Target, a KOW domain-containing protein from Bacteroidales: MATAKFKTNDRVTIVSNSLQPQYKGKVGKIKKVYASFSDNDAEEREFFYRVEVDNTVLKGIACDSDLQPA

Starting antibody Fv, with heavy (HC) and light (LC) chains each numbered sequentially: VH: EVQLLESGGGVVQPGGSLRLSCAASGFTFSSSNMNWVRQAPGRGLEWVSAIYSDDGSTYYADSVKGRFTISRDNSKNTLYLQMNSLRAEDTAVYYCAKETVLTSGDGYLSFYSYWGQGTLVTVSS VL: DIVMTQSPLSLPVTPGEPASISCRSSQSLENDDGVAQLDWYLQKPGQSPQLLIYLAYRLASGVPDRFSGSGSGTDFTLKISRVEAEDVGVYYCMQSIQRPPTFGQGTRLEIK

Structure prediction before any mutation:
């Protein structure tokens, strides 16, 4: 069973955010982790994140490819 | 791949009954929240009913409460809608829809990720 | 019930031009975490609805990146940067923040 790439309070760099592109390249912190089951395989998980930059929680949710370790 | 296939629609007189089925494949049906959504001819979408996988709770739109019953048979991967006391305003294409659910410890988000092709119910005297 | 109001209801567009559809709700669609529970569906002629955008911003699998969602609170927008013929259909917004989930009345996008 896959585990989340990031956990709450991890520091991350924003690789992409097409909605709020001003945050690209900024370092943020994981605030909350959401998990879903894959439609094709109930044992597979996908993970999504709420990210905070400078005490502002960014809009929407990020996926793994939107972020990288800081 | 996720597939949803509705059946059981037809023409019925007011006061009549129909039972709709939605055959599901390509995902773990027993752990999925399922919904019925309808669309009257030439009209918009209206949520009808939901059944939750975790506790089996059922919910209904006020317009159908007391007349419609949602149920599921996990051994057959099939969702049902029993429709009784049908009225002209129930005429619609009925879709089943699968939720994708995102959970956190205390958080819950969902959306209708897959829809069936629909089955037409016509209530006509 | 939360009322969802779309504008325009009819949207004729010349191919290659942008399109914008508004969805307004009678109360905030943001949950306790600040996530907007607002989704967009497209119903192409003769087809069932399909998920286009979920949670206001994220594109569903297979949806081209000329589609985008924006907005917060009670005011949301779907944009198509360059309309193509395959985009014809009726667009619906839907809220799932509270039961019953409710849909906007739909926006019919047509090629003129």
């Amino acid at each position: 069973m896959a585990t989340a790439k990031f956990k709450t309070n991890d520091r991350v760099t924003i690789v992409s955010n097409s909605l709020q592109p001003q945050y690209k390249g900024k370092v943020g912190k994981i605030k909350k982790v959401y998990a879903s089951f894959s439609d094709n395989d109930a044992e597979e998980r996908e993970f999504f994140y709420r990210v905070e930059v400078d005490n502002t929680v960014l809009k929407g949710i990020a996926c793994d490819s939107d972020l990288q370790p800081a | 791949e996720v597939q949803l296939l509705e059946s059981g629609g037809g023409v019925v007189q007011p006061g009549g009954s129909l039972r709709l089925s939605c055959a599901a494949s390509g995902f773990t049906f027993s752990s999925s929240n399922m919904n019925w959504v309808r669309q009257a001819p030439g009209r918009g979408l209206e949520w009808v009913s939901a059944i939750y996988s975790d506790d089996g709770s059922t919910y209904y739109a006020d317009s159908v409460k007391g007349r419609f019953t949602i149920s599921r048979d996990n051994s057959k991967n099939t969702l049902y809608l029993q429709m009784n006391s049908l009225r002209a305003e129930d005429t619609a294409v009925y879709y089943c829809a699968k939720e994708t659910v995102l959970t956190s410890g205390d958080g819950y988000l969902s959306f209708y990720s897959y829809w069936g092709q629909g089955t037409l119910v016509t209530v006509s005297s | 019930d939360i009322v969802m109001t779309q504008s325009p209801l009819s949207l004729p567009v010349t191919p290659g031009e942008p399109a914008s559809i508004s969805c307004r709700s009678s109360q905030s669609l943001e949950n306790d975490d600040g996530v907007a529970q607002l989704d967009w569906y497209l119903q192409k002629p003769g087809q069932s609805p399909q998920l286009l955008i979920y949670l206001a911003y994220r594109l569903a699998s297979g949806v081209p990146d000329r589609f985008s969602g924006s907005g917060s609170g009670t005011d949301f927008t779907l944009k198509i940067s360059r309309v193509e013929a395959e985009d014809v259909g009726v667009y619906y917004c839907m809220q799932s923040i509270q039961r019953p989930p409710t849909f906007g009345q739909g926006t019919r996008l047509e090629i003129k």

None of these binders was made or assayed; all structures and binding effects were predicted.

## Mutant 1: HC T103L

The change HC T103L, in CDR-H3, was predicted to be neutral for binding. Leucine kept threonine's backbone hydrogen bond with target Ala35, which needs no particular side chain, and added packing against target Phe37. HC Val101 also gained a backbone bond with Phe37. These additions brought no clear benefit, and the starting design remained the template.

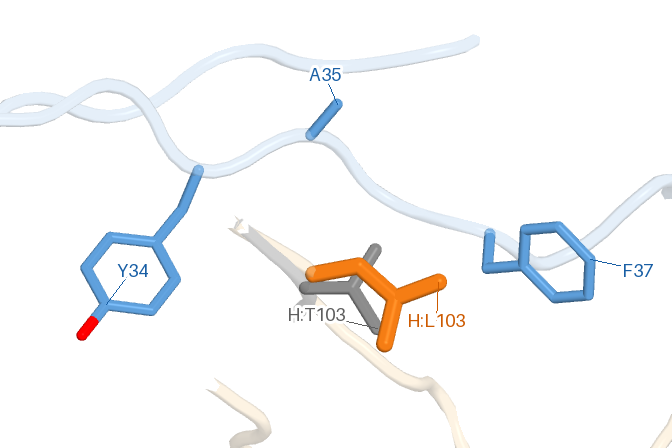
HC T103L near target Tyr34, Ala35 and Phe37, with the old side chain gray, the new one orange and target residues blue. The close-ups each come from a single predicted structure, whose polar contacts are dashed; the description keeps to bonds found in a majority of the models.

## Mutant 2: HC G26S, L102N, G107S

With HC G26S, L102N and G107S, predicted affinity sank below the template's. No reliable pose emerged, so the new contacts were unknown. Both glycines had only grazed the target, whereas HC Leu102 had rested against target Tyr34, Ser36 and Phe48. A polar amide in that largely aromatic patch was a plausible cause, though not an isolated one. The changes were dropped.

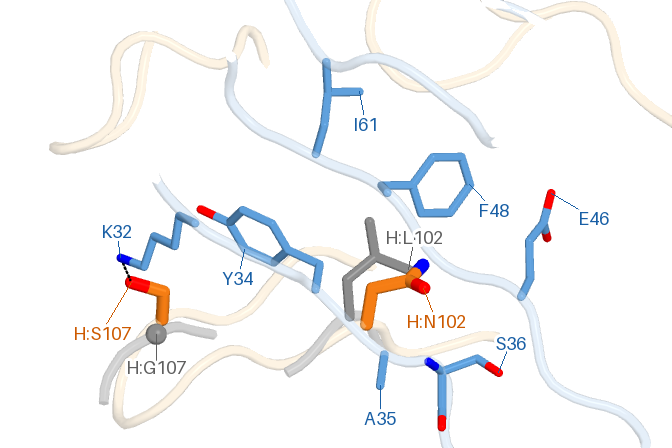
HC L102N and G107S, with target residues including Lys32, Tyr34, Ser36 and Phe48.

## Mutant 3: HC L102E

Next came HC L102E, which gave a far looser predicted binder than the template. Again the complex could not be modelled with confidence. Burying a carboxylate where leucine had met target Tyr34 and Phe48 would cost hydration and hydrophobic packing. Like the asparagine mutant, this suggested a need for a nonpolar side chain, and leucine stayed.

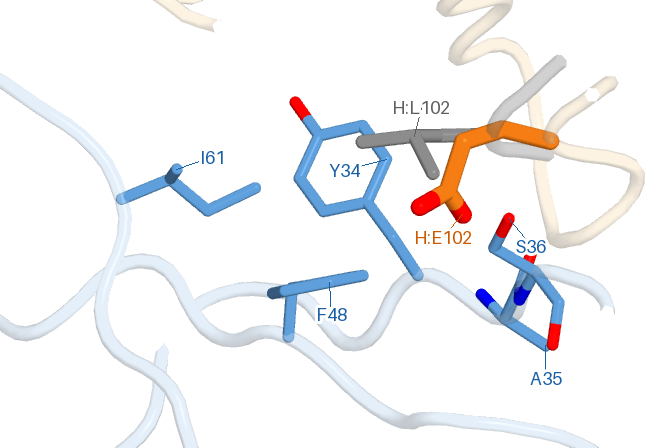
HC L102E, with target residues including Tyr34, Ser36 and Phe48.

## Mutant 4: HC T100K

Taken alone, HC T100K was expected to bind more tightly than the template. This CDR-H3 threonine had only brushed target Ser36 and Asp39. The longer, positively charged lysine formed salt bridges with both Asp39 and Glu46 of the target, which probably explained the gain. This mutant became the template.

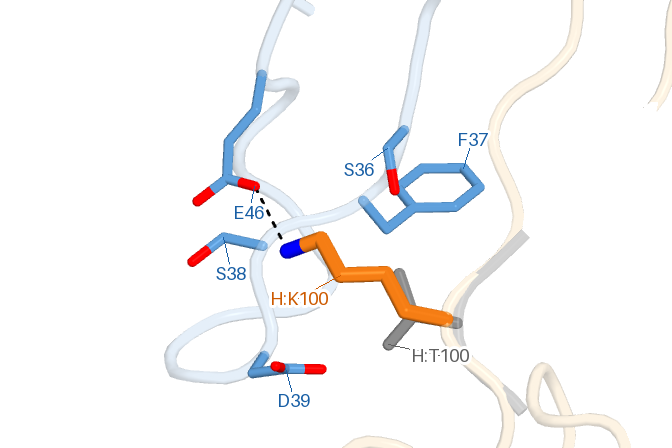
HC T100K beside target Ser36, Asp39 and Glu46.

## Mutant 5: HC K100Y

For HC K100Y, the computed verdict was neutral for binding. Tyrosine gave up both salt bridges but lay against target Ser36 and Asp39 and hydrogen-bonded to Glu46. LC Arg58 also picked up packing on target Phe48. Reach and a hydrogen-bond donor apparently could substitute for charge here. The template kept lysine.

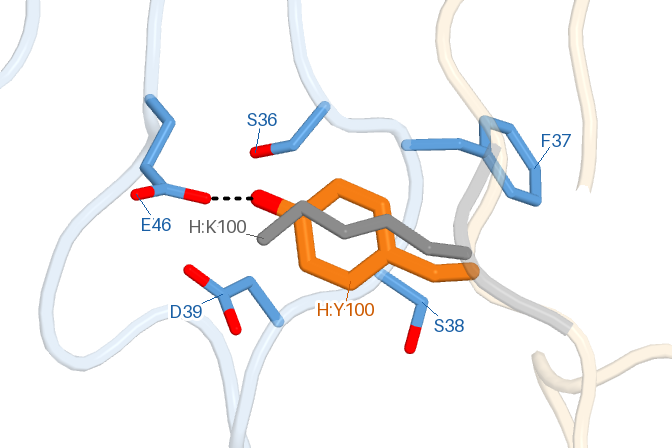
HC K100Y beside target Ser36, Asp39 and Glu46.

## Mutant 6: LC D33Y

The LC D33Y mutant's predicted affinity fell far below the template's. This CDR-L1 aspartate had formed a salt bridge with target Lys32 and a hydrogen bond with Tyr34. Tyrosine lost both, keeping only the packing on Lys32 and the backbone bond to target Arg50. LC Gly34 also lost its bond to Arg50, and new hydrogen bonds to the backbone of target Ala35 and Ile61 did not compensate. A small acid seemed to suit this basic patch, and it was retained.

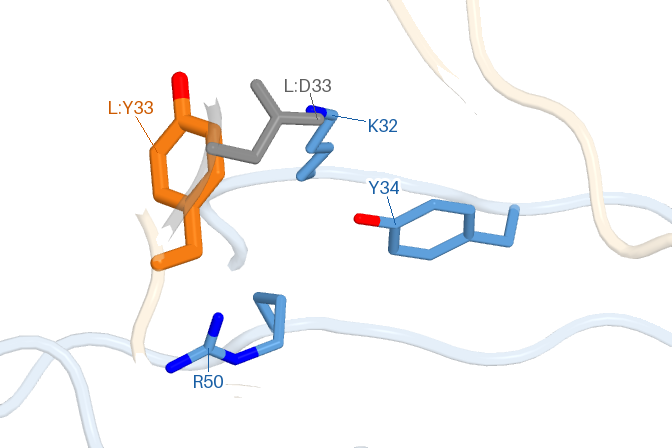
LC D33Y among target Lys32, Tyr34 and Arg50.

## Mutant 7: HC K100T; LC G34I, I97R

Combining HC K100T with LC G34I and I97R produced a much looser binder in the model. Threonine surrendered the salt bridges to target Asp39 and Glu46. Isoleucine lost LC Gly34's backbone bond to target Arg50, perhaps because the loop needed glycine's flexibility. LC position 97, in CDR-L3, made no lasting contact before or after. HC Ser104 also lost its bond to the backbone of target Val33. The reversion to threonine probably contributed, but the other shares were unresolved. Nothing was kept.

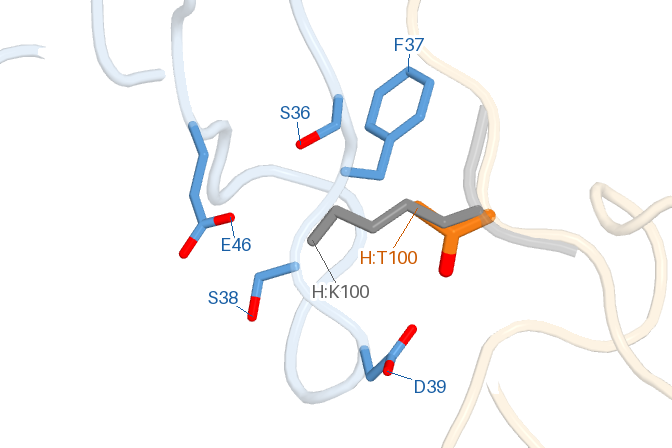
HC K100T near target Ser36, Asp39 and Glu46.

## Mutant 8: HC Y114E; LC L55F, Y57R

Together, HC Y114E, LC L55F and LC Y57R were expected to bind far less tightly than the template. Glutamate lost HC Tyr114's packing on target Asp39 and may have been repelled by that acid. In CDR-L2, phenylalanine only skimmed target Ile61, where leucine had packed. Arginine kept target Leu19 and gained a hydrogen bond to Ser18, but let go of Lys59 and Gly60. Bonds to target Val33 and Arg50 vanished elsewhere. No single change could be blamed, and the template stood.

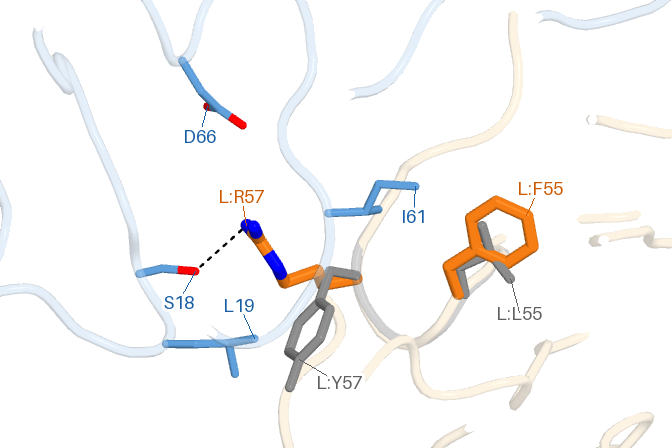
LC Y57R and L55F near target Ser18, Leu19, Ile61 and Asp66, with the old binder laid onto the new pose.

## Mutant 9: HC F27I, G107H; LC N31S

The set HC F27I, HC G107H and LC N31S was predicted to be neutral for binding. Histidine added a hydrogen bond from CDR-H3 to target Lys32, which glycine had hardly reached. HC position 27 stayed marginal to target Asp39, and LC position 31 lost a faint contact with target Tyr34. Either the effects were small or they cancelled, and none of the changes was adopted.

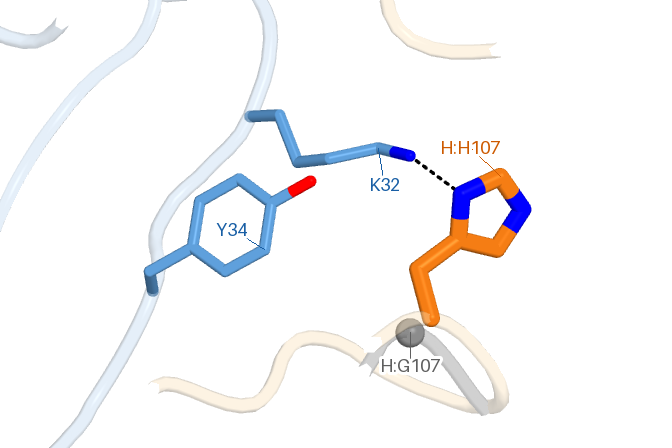
HC G107H beside target Lys32 and Tyr34.

## Mutant 10: HC S113D; LC Y57S, I97R

With HC S113D, LC Y57S and LC I97R, computed affinity stayed about level with the template's. The new aspartate sat near the like charge of target Glu43, and HC Val2 and Tyr114 lost their packing on target Asp39. Serine at LC 57 kept target Leu19 but not Lys59 or Gly60, while LC Arg97 made no stable contact. New contacts from HC Thr28, LC Asn31 and LC Ser72 may have offset the losses. The template was unchanged, though its LC Tyr57 ring now looked dispensable.

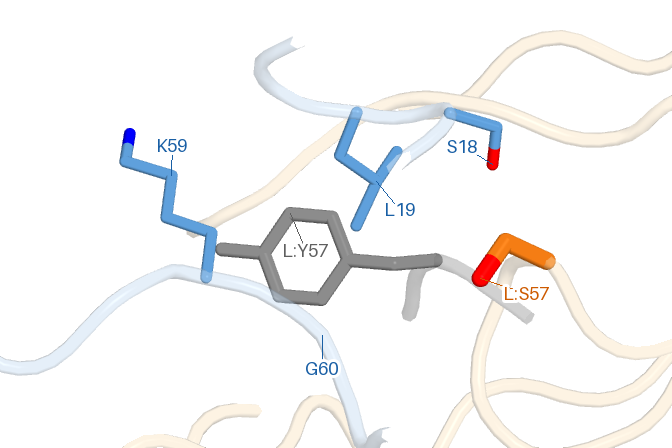
LC Y57S near target Ser18, Leu19, Lys59 and Gly60.

## Mutant 11: HC V101N

Evaluating HC V101N gave a predicted binder about as tight as the template. Both valine and asparagine lay at the fringe of target Ala35 and Ser36, although HC Thr103 gained another hydrogen bond to the Ala35 backbone. This CDR-H3 side chain apparently engaged the target too little for its polarity to matter. Valine stayed.

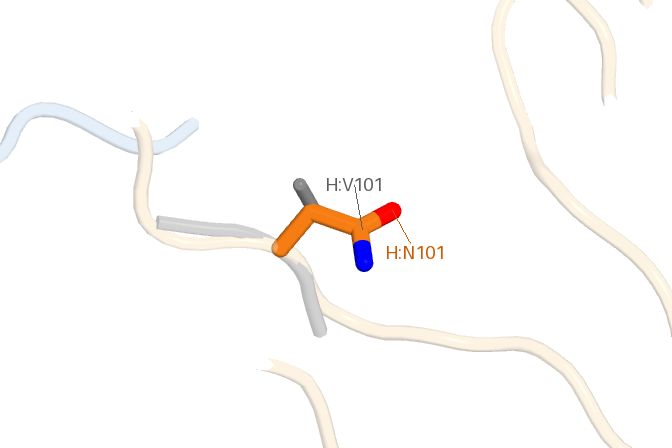
HC V101N, with no target residue close enough to be drawn.

## Mutant 12: HC G26H, G107S; LC Y57D

As a group, HC G26H, HC G107S and LC Y57D were expected to bind more tightly than the template. Serine at HC 107 hydrogen-bonded to target Lys32 and packed on Tyr34, both of which glycine had only grazed. Aspartate at LC 57 kept target Leu19 and traded packing on Lys59 and Gly60 for a hydrogen bond to Ser18, while framework LC Ser72 took up Lys59. HC His26, in CDR-H1, remained peripheral.

The new polar contacts were a plausible source of the gain, but similar bonds had appeared in mutants 8 and 9 without a net benefit, and no change was isolated. All three entered the template.

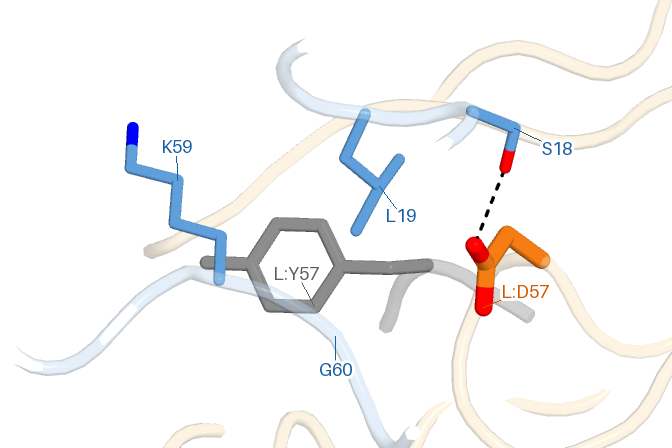
LC Y57D near target Ser18, Leu19, Lys59 and Gly60.

## Mutant 13: HC D55G, V101T; LC A56I

The changes HC D55G, HC V101T and LC A56I were predicted to be stabilizing for binding. Isoleucine extended CDR-L2 onto target Leu19, a hydrophobic contact that alanine had not made. HC position 55, in CDR-H2, stayed off the interface, and position 101 stayed at its edge. HC Thr103 gained a bond to the backbone of target Ala35, while HC Ser107 lost target Tyr34 and LC Gly34 lost target Arg50. The Leu19 packing offered the most direct explanation, although credit belonged to the set, which became the template.

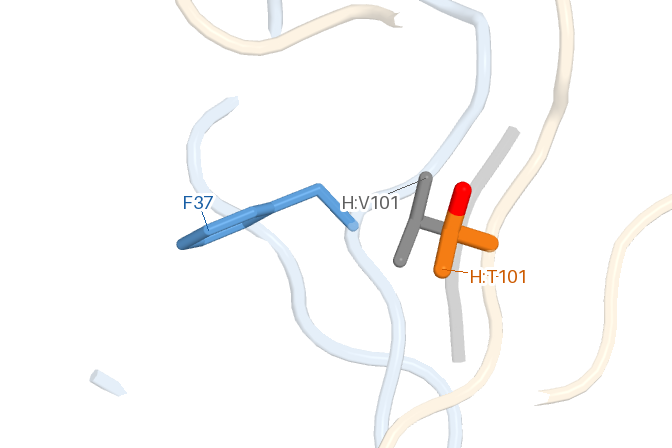
HC V101T near target Phe37.

## Mutant 14: HC K98R, K100T; LC D57S

With HC K98R, HC K100T and LC D57S, predicted affinity dropped below the template's. Arginine preserved the salt bridge from HC 98 to target Asp39, but threonine at HC 100 lost those to Asp39 and Glu46. Serine at LC 57 held target Leu19 without the bond to Ser18. HC Val2 and Ser113 also lost their contacts with Asp39. A weaker hold on the acidic patch was a likely contributor, and the changes were discarded.

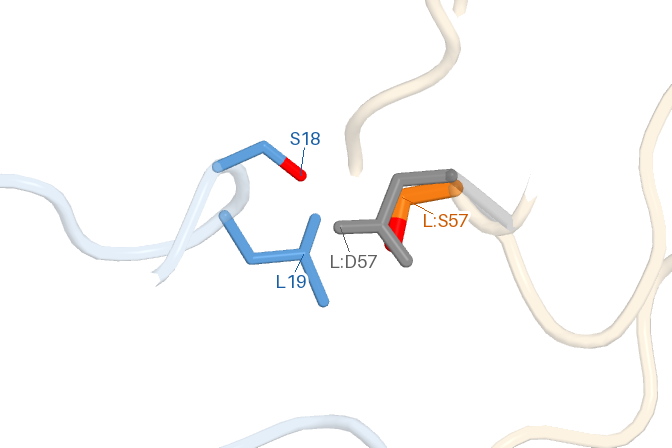
LC D57S beside target Ser18 and Leu19.

## Mutant 15: HC T101V, L109V; LC R58D

The mutant carrying HC T101V, HC L109V and LC R58D was modelled as a far looser binder than the template. LC Arg58 had formed a salt bridge with target Asp66, bonded to the Ile61 backbone and packed on Ile61 and Cys63. Aspartate, shorter and opposite in charge, lost all of this. Valine at HC 109 no longer reached target Tyr34, while HC Val101 gained a backbone bond to target Ser36. The charge reversal and the shortened leucine were both suspects, and the template was retained.

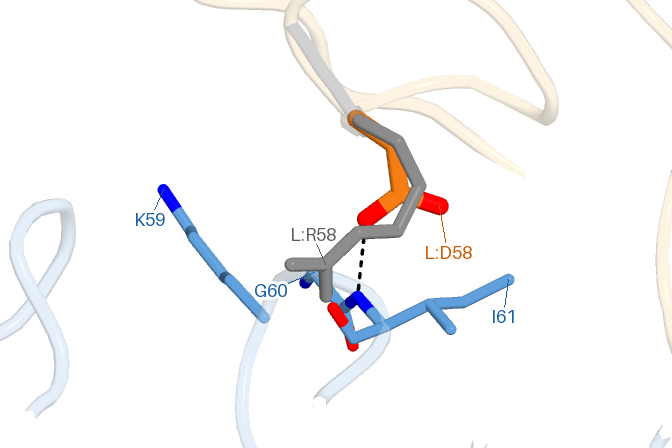
LC R58D near target Lys59, Gly60 and Ile61, with the old binder laid onto the new pose.

## Mutant 16: HC H26G, K100T; LC D57S

Together, HC H26G, HC K100T and LC D57S were expected to bind less tightly than the template. HC position 26 was marginal with either residue. As in mutant 14, the salt bridges from HC 100 to target Asp39 and Glu46 disappeared, along with the bond from LC 57 to target Ser18. The repeat implicated the two shared changes without separating them, and none of the three was kept.

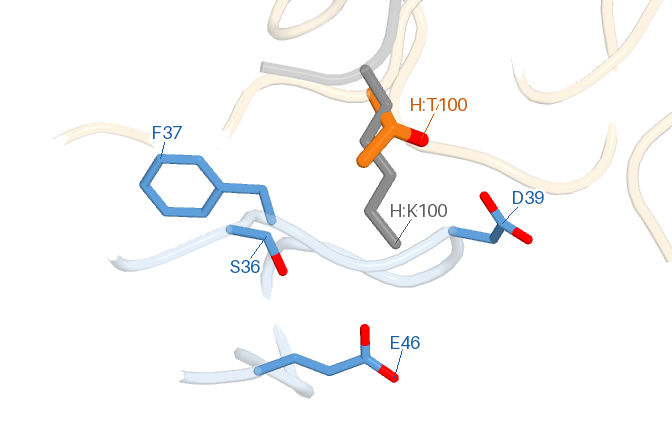
HC K100T near target Ser36, Asp39 and Glu46.

## The best design and what the target favored

Mutant 13 was the best overall, carrying HC G26H, D55G, T100K, V101T and G107S with LC A56I and Y57D. It was predicted to bind far better than the starting design, with moderate confidence in the modelled interface.

Final sequence: VH: EVQLLESGGGVVQPGGSLRLSCAASHFTFSSSNMNWVRQAPGRGLEWVSAIYSDGGSTYYADSVKGRFTISRDNSKNTLYLQMNSLRAEDTAVYYCAKEKTLTSGDSYLSFYSYWGQGTLVTVSS VL: DIVMTQSPLSLPVTPGEPASISCRSSQSLENDDGVAQLDWYLQKPGQSPQLLIYLIDRLASGVPDRFSGSGSGTDFTLKISRVEAEDVGVYYCMQSIQRPPTFGQGTRLEIK

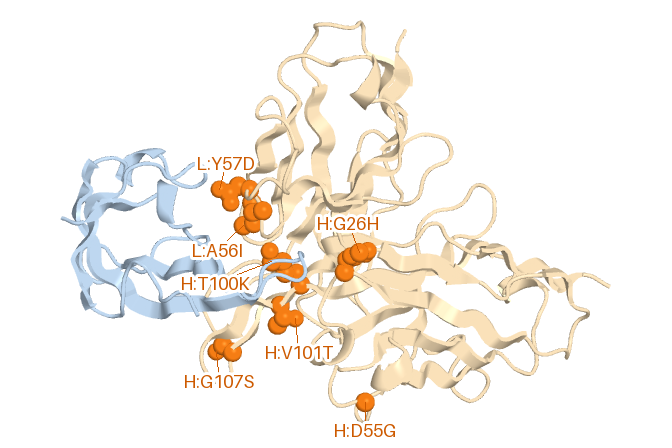
The whole final complex, with the target pale blue, the binder pale orange and side chains that differ from the start as orange spheres.

The predictions favored a binder that gripped the target's Lys32 to Phe37 strand with CDR-H3 and matched the charges around it. Single changes gave the firmest lessons. HC 102 called for a hydrophobic side chain such as leucine against target Tyr34 and Phe48, and LC 33 for a small acid facing target Lys32. HC 100 needed a long hydrogen-bond donor, lysine or tyrosine, reaching target Asp39 and Glu46.

Combined changes gave softer support for a basic residue at HC 98, tyrosine at HC 114, leucine at HC 109 and arginine at LC 58 facing target Asp66. They also favored isoleucine at LC 56 against target Leu19, and small polar groups at LC 57 and HC 107 for target Ser18 and Lys32. HC 101 and 103 tolerated the substitutions tried.

The predictions argued against a charged or polar residue at HC 102, an aromatic ring in place of LC Asp33, a short side chain at HC 100 and, less certainly, acids at HC 114 or LC 58, where the target was itself acidic.